# Reshaping a minibinder interface against an acyl-CoA thioester hydrolase

The surface covered by this binder consists mainly of β-strands, with loops along their margins, on an acyl-CoA thioester hydrolase from Alicyclobacillus. It presents a mixture of nonpolar, polar and charged side chains, across which a 70-residue minibinder lays two helices.

Target sequence: MKHETRIRVRFSDTDLNGHVNNAVYATYMEESRIAFVREVFPNDRLSLVLASLHIDYRAQTHYPEHQWVVATTWLTRIGRSSFEFYCEIRSEEGILLCEGTAVVVNFDFVTQTSQPLSDEVKARLSQYLVQKEDCDSTRV

Starting binder sequence: SAREEAIRAKKGFLKAVEQLIEETKEELEELRREGDPKNAKRIRMLENELRDLQENARRLREEIKELESQ

Predicted starting complex, target first:
């Protein structure tokens, strides 16, 4: 299963040429991860720290003609204390603007240690896990 | 103290990053061994992740060393 977040592009997100600044896509991806956690774990206290972020920029979008992007997020790996997000950000017309991965760690700031994901958390995350042979086939 | 708390936090996170490095290496080695061209994109993404995690670990070690020398 894949999770979608619709994100509004603001004038302040754009450069002098009207294109969305590359740095802002990292913010959109973060918004997508926050929305995912809020919706999938509404009653859980899951404290995540970003350990890795990689973004590939594929195309430009122009403001004010395009005021929304859609972030599609799923999982590509579930570890003992961590999991990996994959995110695609597309224009309203479906043009892939950027894509990338984020690795997050379940971390307890009181003990300053990573914490294993519970079986219940892993079960919920597994609903969004996409199999390896389908990694490059996101059109289905 | 605040310094001691910072050292402990960085050591805790470093341990988590080191475990992620090992997990990432294992998956990367497995995919390379399979040799399936359908995995090329996944392999590139894992290579990028590994580099990021290794740099993160390097920075954490340096920060810890610097804090401990104060």

All structures and binding outcomes described here are computed, not measured. Each variant makes one or more swaps in the baseline, the best design so far, and is compared with it. Swaps always refer to binder residues.

1. Applied to the starting binder, A9G is predicted to be neutral for binding. A9, in helix 1, rests against target Q112, whereas glycine only grazes target Q112 and F107. The methyl group apparently contributes little, and the starting design remains the baseline.

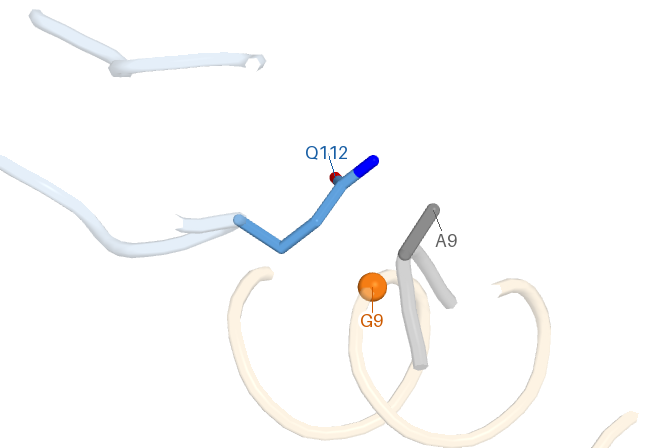
A9G beside target Q112, with the old side chain in gray, the new residue in orange and the target in blue. Each close-up shows one of several predicted models, with close polar atoms joined by dashes; the description keeps to bonds found in a majority of the models.

2. As a result of E27T/L31Y/N56Q, predicted affinity is lost. In the baseline, E27 forms salt bridges with target R77 and K132, N56 hydrogen-bonds to the backbone of target A51, and L31 has no stable contact. The variant has no reliable bound model. Losing the salt bridges is a plausible cause, but the swaps cannot be judged separately, and none is kept.

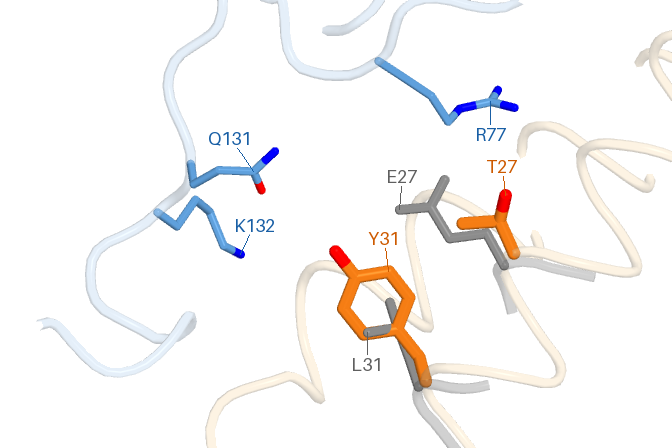
E27T/L31Y with target R77, Q131 and K132.

3. Here E23K is examined, and modelled binding is greatly diminished. E23, in helix 1, only brushes target R80 and S82, and the variant cannot be placed with confidence. Such light contacts do not explain so large a loss, although a lysine near target R80 could be repelled. E23 stays.

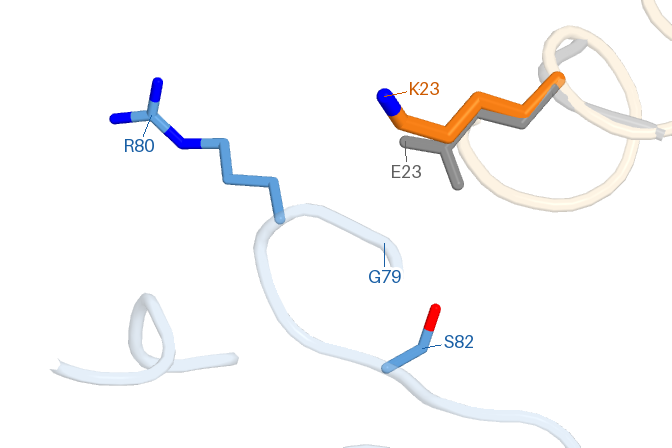
E23K laid onto the baseline pose, near target G79, R80 and S82.

4. When L20N is introduced into the baseline, predicted binding is weakened. L20 extends from helix 1 onto target S82 and V103, while the variant's binding mode is uncertain. A polar amide is probably a poor substitute for leucine against a valine, since burial costs it hydrogen bonds to water. L20 is retained.

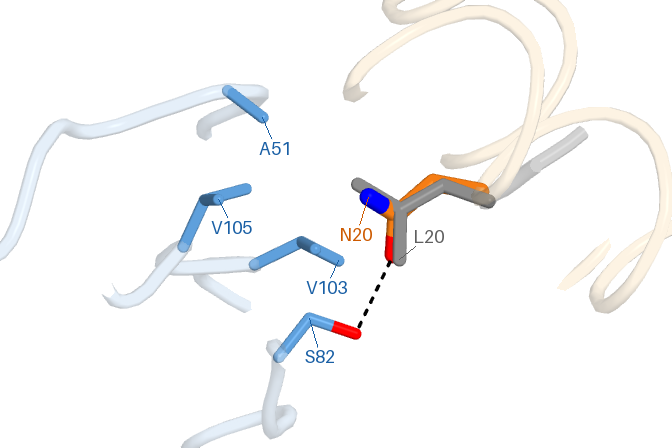
L20N among target A51, S82, V103 and V105.

5. G12H amounts to a loss for predicted binding. G12, in helix 1, lies just within reach of target F107 and Q112. No dependable pose emerges with histidine, so crowding by its ring is only a possible explanation. The baseline is unchanged.

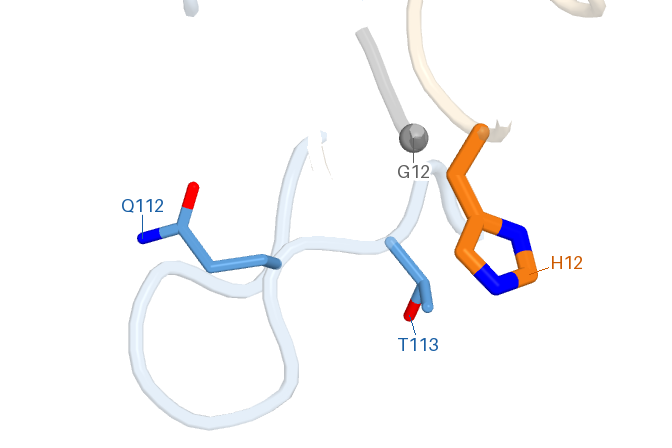
G12H beside target Q112 and T113.

6. Applied to this binder, A16K/T24E/N56Y is predicted to be highly detrimental. Beforehand, A16 lightly touches target V105 and S114, T24 grazes target R77, and N56 bonds to the backbone of target A51. A charge beside the valine or a bulky ring replacing the amide could each be disruptive, but the variant has no trustworthy pose and no swap is isolated. All are discarded.

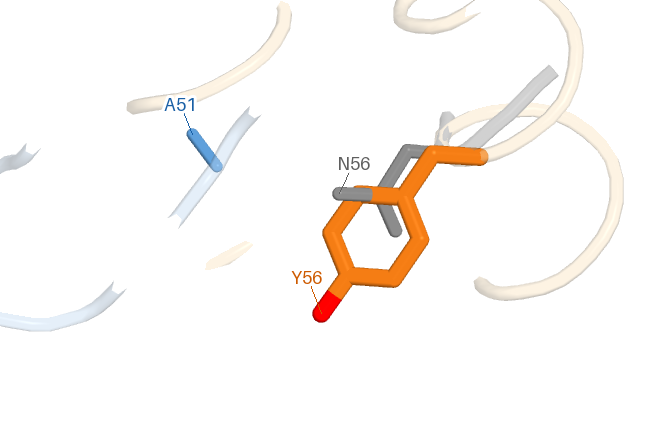
N56Y laid onto the baseline pose, beside target A51.

7. As a result of R8K/A9G/Q19E, predicted affinity is gained. Q19 has no steady partner, whereas E19 forms a salt bridge with R80 in a target loop. Position 8 remains marginal, shifting from target V110 and Q112 to T111 and Q112, and G9 again gives up alanine's packing. The new charge pair is the likeliest contributor, though it is not tested alone. All three swaps enter the baseline.

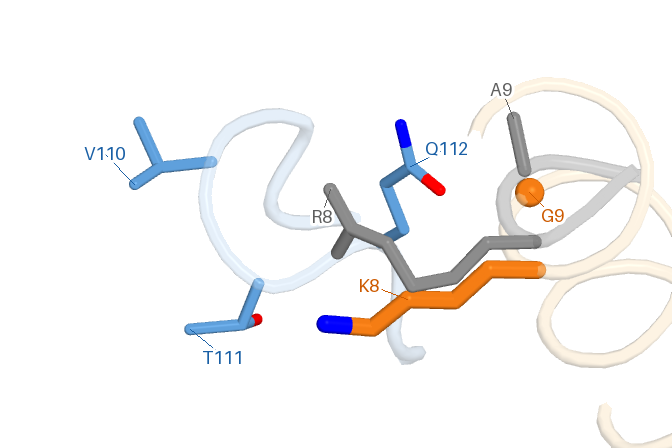
R8K/A9G alongside target V110, T111 and Q112.

8. Here G12S is examined, and computed binding is enhanced. Where glycine makes only glancing contact, serine sits against target T113 and hydrogen-bonds to target S114, including its backbone. Nearby, binder K8 gains a bond to the backbone of target T111, binder F13 and A16 settle onto target V105, and F13 leaves target F107. A small hydroxyl side chain seems to secure this stretch of helix 1. G12S is carried forward.

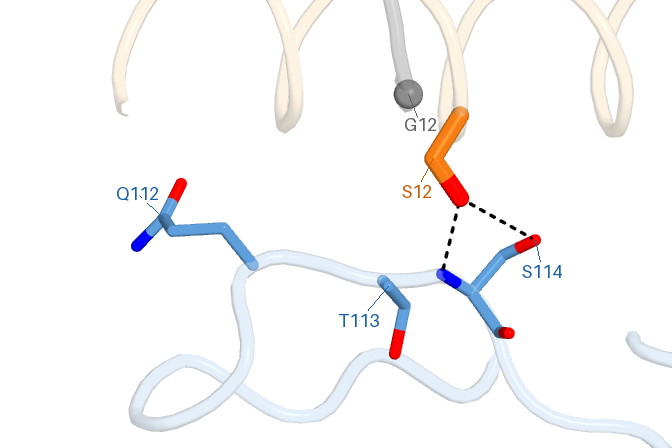
G12S with target Q112, T113 and S114.

9. When E49H is introduced, predicted binding is essentially unchanged. E49, in helix 2, pairs with target R77 and contacts target V103, but lies near the like charge of target E84. Histidine instead hydrogen-bonds to target S52, E84 and T101 and lies against target S52, T101, A102 and V103. Binder N48 and D52 also gain contacts with target H54. The lost salt bridge and the cost of burying polar atoms may offset these additions. E49 stays.

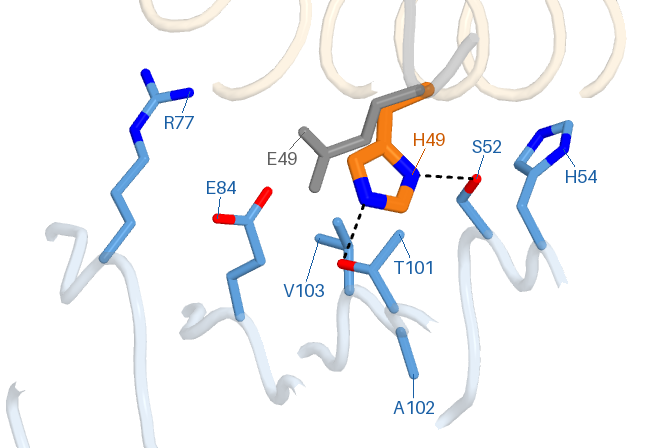
E49H amid target S52, H54, R77, E84, T101, A102 and V103.

10. S12Q represents a large loss for predicted binding. Glutamine leans on target Q112 and T113 but lacks serine's hydrogen bonds to target S114. Being polar is evidently insufficient: like histidine, glutamine is probably too large for this close approach. Serine is kept.

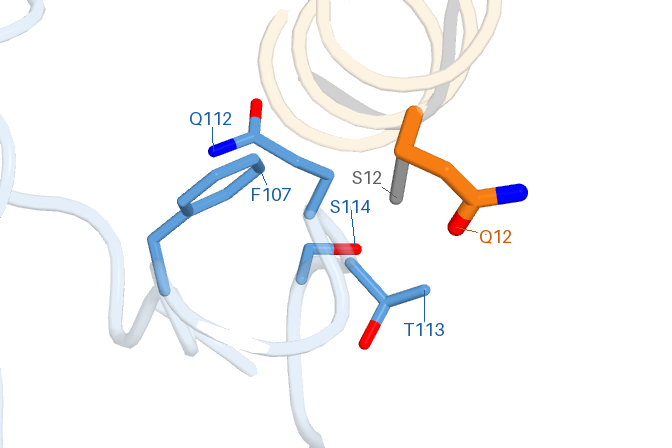
S12Q near target F107, Q112, T113 and S114.

11. Applied to the baseline, E49G is predicted to be neutral. Glycine gives up the salt bridge to target R77 and the packing against target V103, and merely skims target S52. It also removes the charge beside target E84, which suggests that glutamate's benefits and penalties roughly cancel. The swap is not adopted.

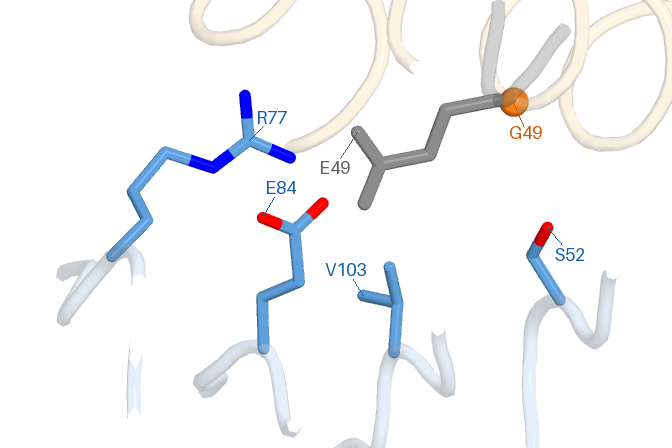
E49G with target S52, R77, E84 and V103.

12. As a result of F13V, much predicted affinity is lost. The F13 ring spans a nonpolar patch formed by target V49, A51 and V105, and with valine no convincing complex is obtained. Valine is also hydrophobic, but is probably too short to cover the patch and is less suited to a helix. F13 remains.

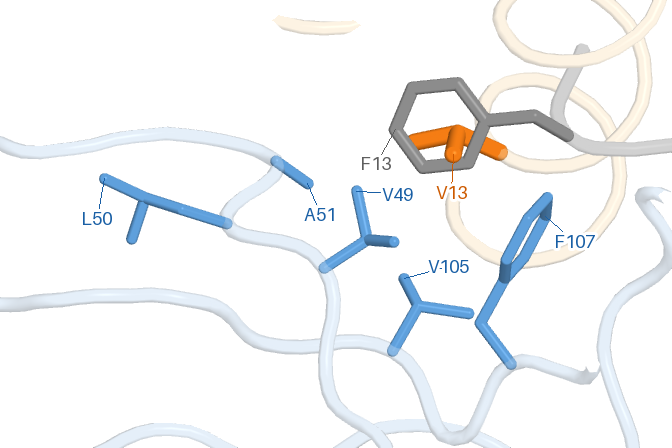
F13V facing target V49, L50, A51, V105 and F107.

13. Here S12G/D52G/R59K is examined, and modelled binding is diminished. G12 loses serine's hold on target T113 and S114, G52 loses aspartate's hydrogen bond and packing with target S52, and position 59 has no steady contact either way. Binder K8 trades its bond to target T111 for packing against target Q112, and binder F13 regains target F107. Reversal of the favorable G12S swap could account for the decline, although the three effects are mixed here. The baseline stands.

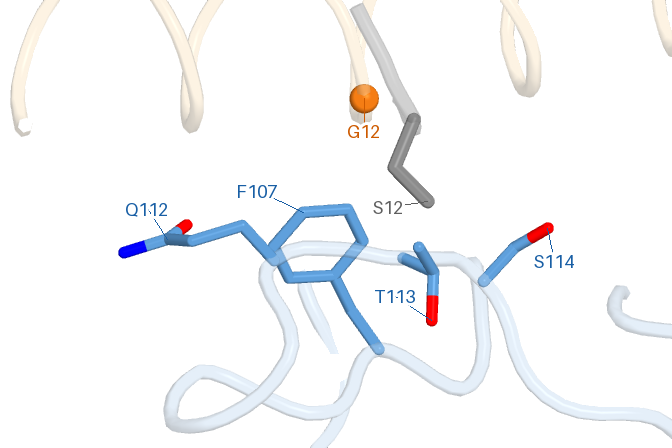
S12G beside target F107, Q112, T113 and S114.

14. When E49I is introduced, predicted binding is greatly improved. Isoleucine forgoes the salt bridge to target R77 and nestles against target E84 and V103. Removing the negative charge cannot be the whole explanation, because histidine and glycine do so without benefit. The likely advantage is that isoleucine both relieves repulsion and fills the site with nonpolar surface. This variant becomes the baseline.

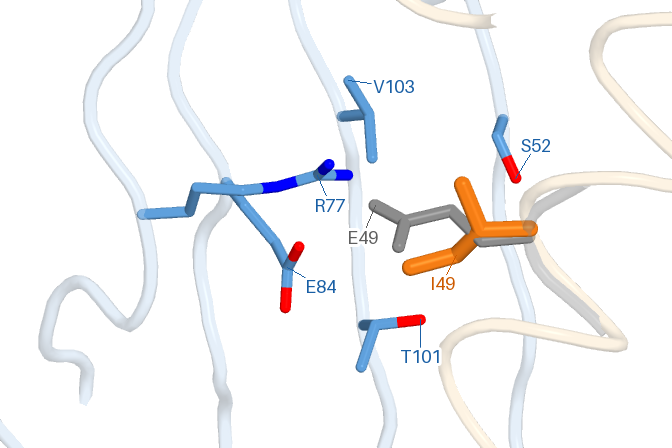
E49I among target S52, R77, E84, T101 and V103.

15. R42K counts as a large loss for computed binding. R42, in helix 2, forms a salt bridge with target E84 despite lying near target R77. Lysine preserves the charge, yet the variant's placement becomes unreliable. The interaction may need arginine's longer reach and broad guanidinium group. R42 is retained.

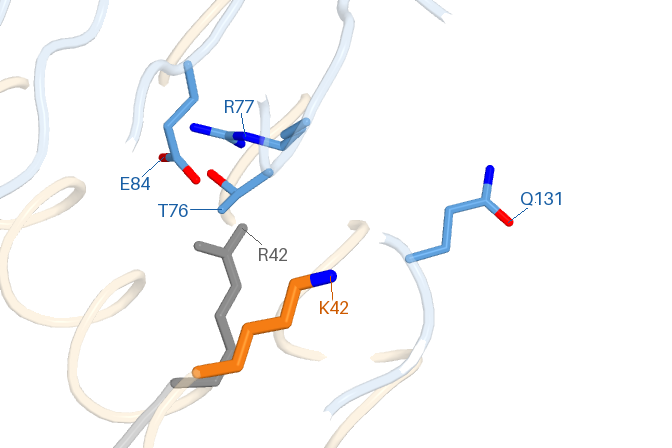
R42K with target T76, R77, E84 and Q131.

16. Applied to this binder, L53V is predicted to be detrimental. L53 reaches from helix 2 to target A51, whereas valine scarcely meets target A51 and S52. Binder L20 also loses its packing against target S82, while binder E19 gains a hydrogen bond to target S81. The shorter side chain probably loosens the nonpolar center of the interface, and leucine stays.

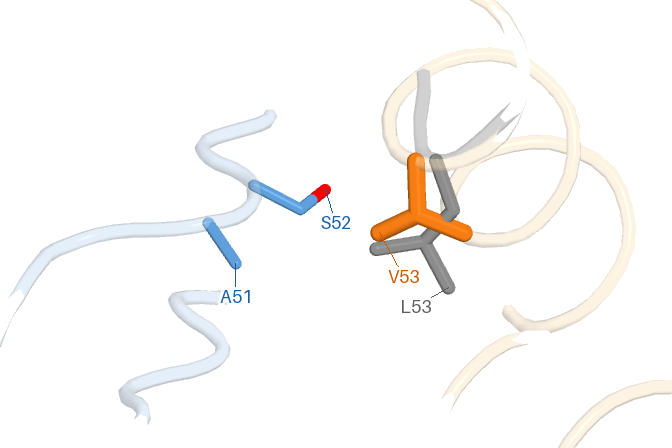
L53V opposite target A51 and S52.

17. As a result of D52G, predicted affinity is gained. Aspartate touches and hydrogen-bonds to target S52, while glycine only brushes target A51 and S52. However, binder I49 now bonds to target S52 through its own backbone and contacts target T101, and binder N48 bonds to target H54. Binder S12 loses the bond from its backbone to target S114. Removing the side chain may let helix 2 seat better. The same swap appears in variant 13, but with other swaps and without I49, so a group's outcome need not hold for each member. D52G is carried forward.

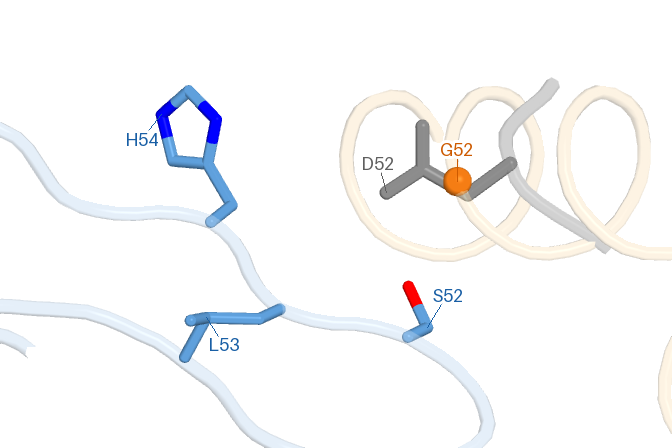
D52G alongside target S52, L53 and H54.

18. Here R42Y is examined, and predicted binding is diminished. Tyrosine rests against target K132 instead of pairing with target E84. Binder L46 gains contact with target R77, but binder A16, L20 and I49 lose packing against target V105, V103 and E84, respectively. Together with R42K, this suggests that both the charge and the shape of arginine matter. The swap is dropped.

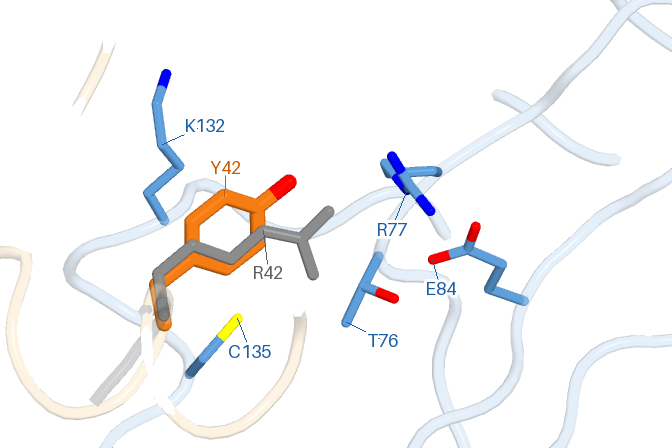
R42Y near target T76, R77, E84, K132 and C135.

19. When E5F is introduced, expected binding is left essentially unchanged. E5, near the start of helix 1, hardly reaches target Q112, whereas phenylalanine lies against it. As at position 9, packing against this polar residue seems to be worth little. The baseline is kept.

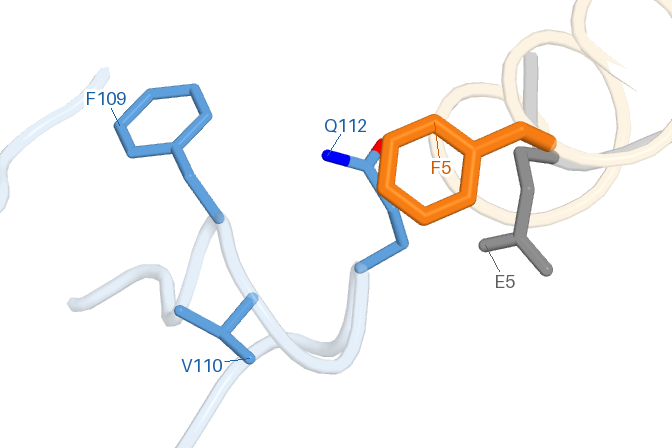
E5F beside target F109, V110 and Q112.

The best design overall is variant 17, which carries R8K/A9G/G12S/Q19E/E49I/D52G. It is predicted to bind far better than the starting design, and its interface is modelled with confidence.

Final binder sequence: SAREEAIKGKKSFLKAVEELIEETKEELEELRREGDPKNAKRIRMLENILRGLQENARRLREEIKELESQ

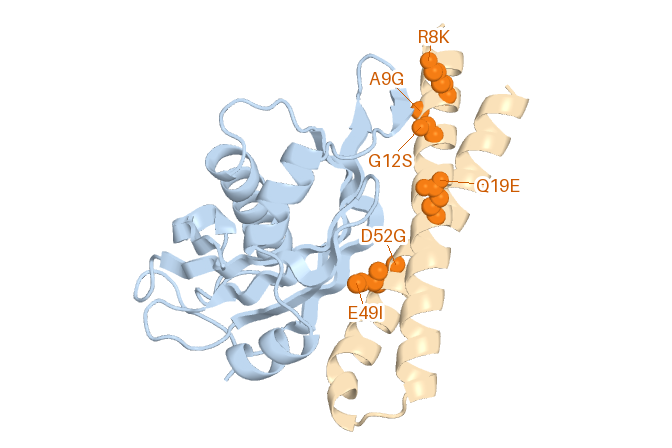
The final complex, with the target in pale blue, the binder in pale orange and the side chains that differ from the start as orange spheres.

For this target, the predictions favor a binder that covers the strands with nonpolar side chains of sufficient reach. Binder F13 supplies a large ring over target V49, A51 and V105, binder L20 and L53 meet target V103 and A51, respectively, and binder I49 fills the space by target E84, T101 and V103. Close approaches favor small residues: serine at binder position 12, where it bonds to the backbone of target S114, and glycine at position 52, at least alongside I49.

Around this center, the predictions favor complementary charges. Binder R42 pairs with target E84, and acidic residues at binder positions 19, 23 and 27 lie toward target R77 and R80, although only position 23 of these three is tested alone. Added contacts do not by themselves improve predicted binding, as E49H and E5F show. The changes to avoid are shortening binder F13 or L53 to valine, making position 20 polar, placing a large side chain at 12, reversing the charge at 23, and replacing R42, even with lysine.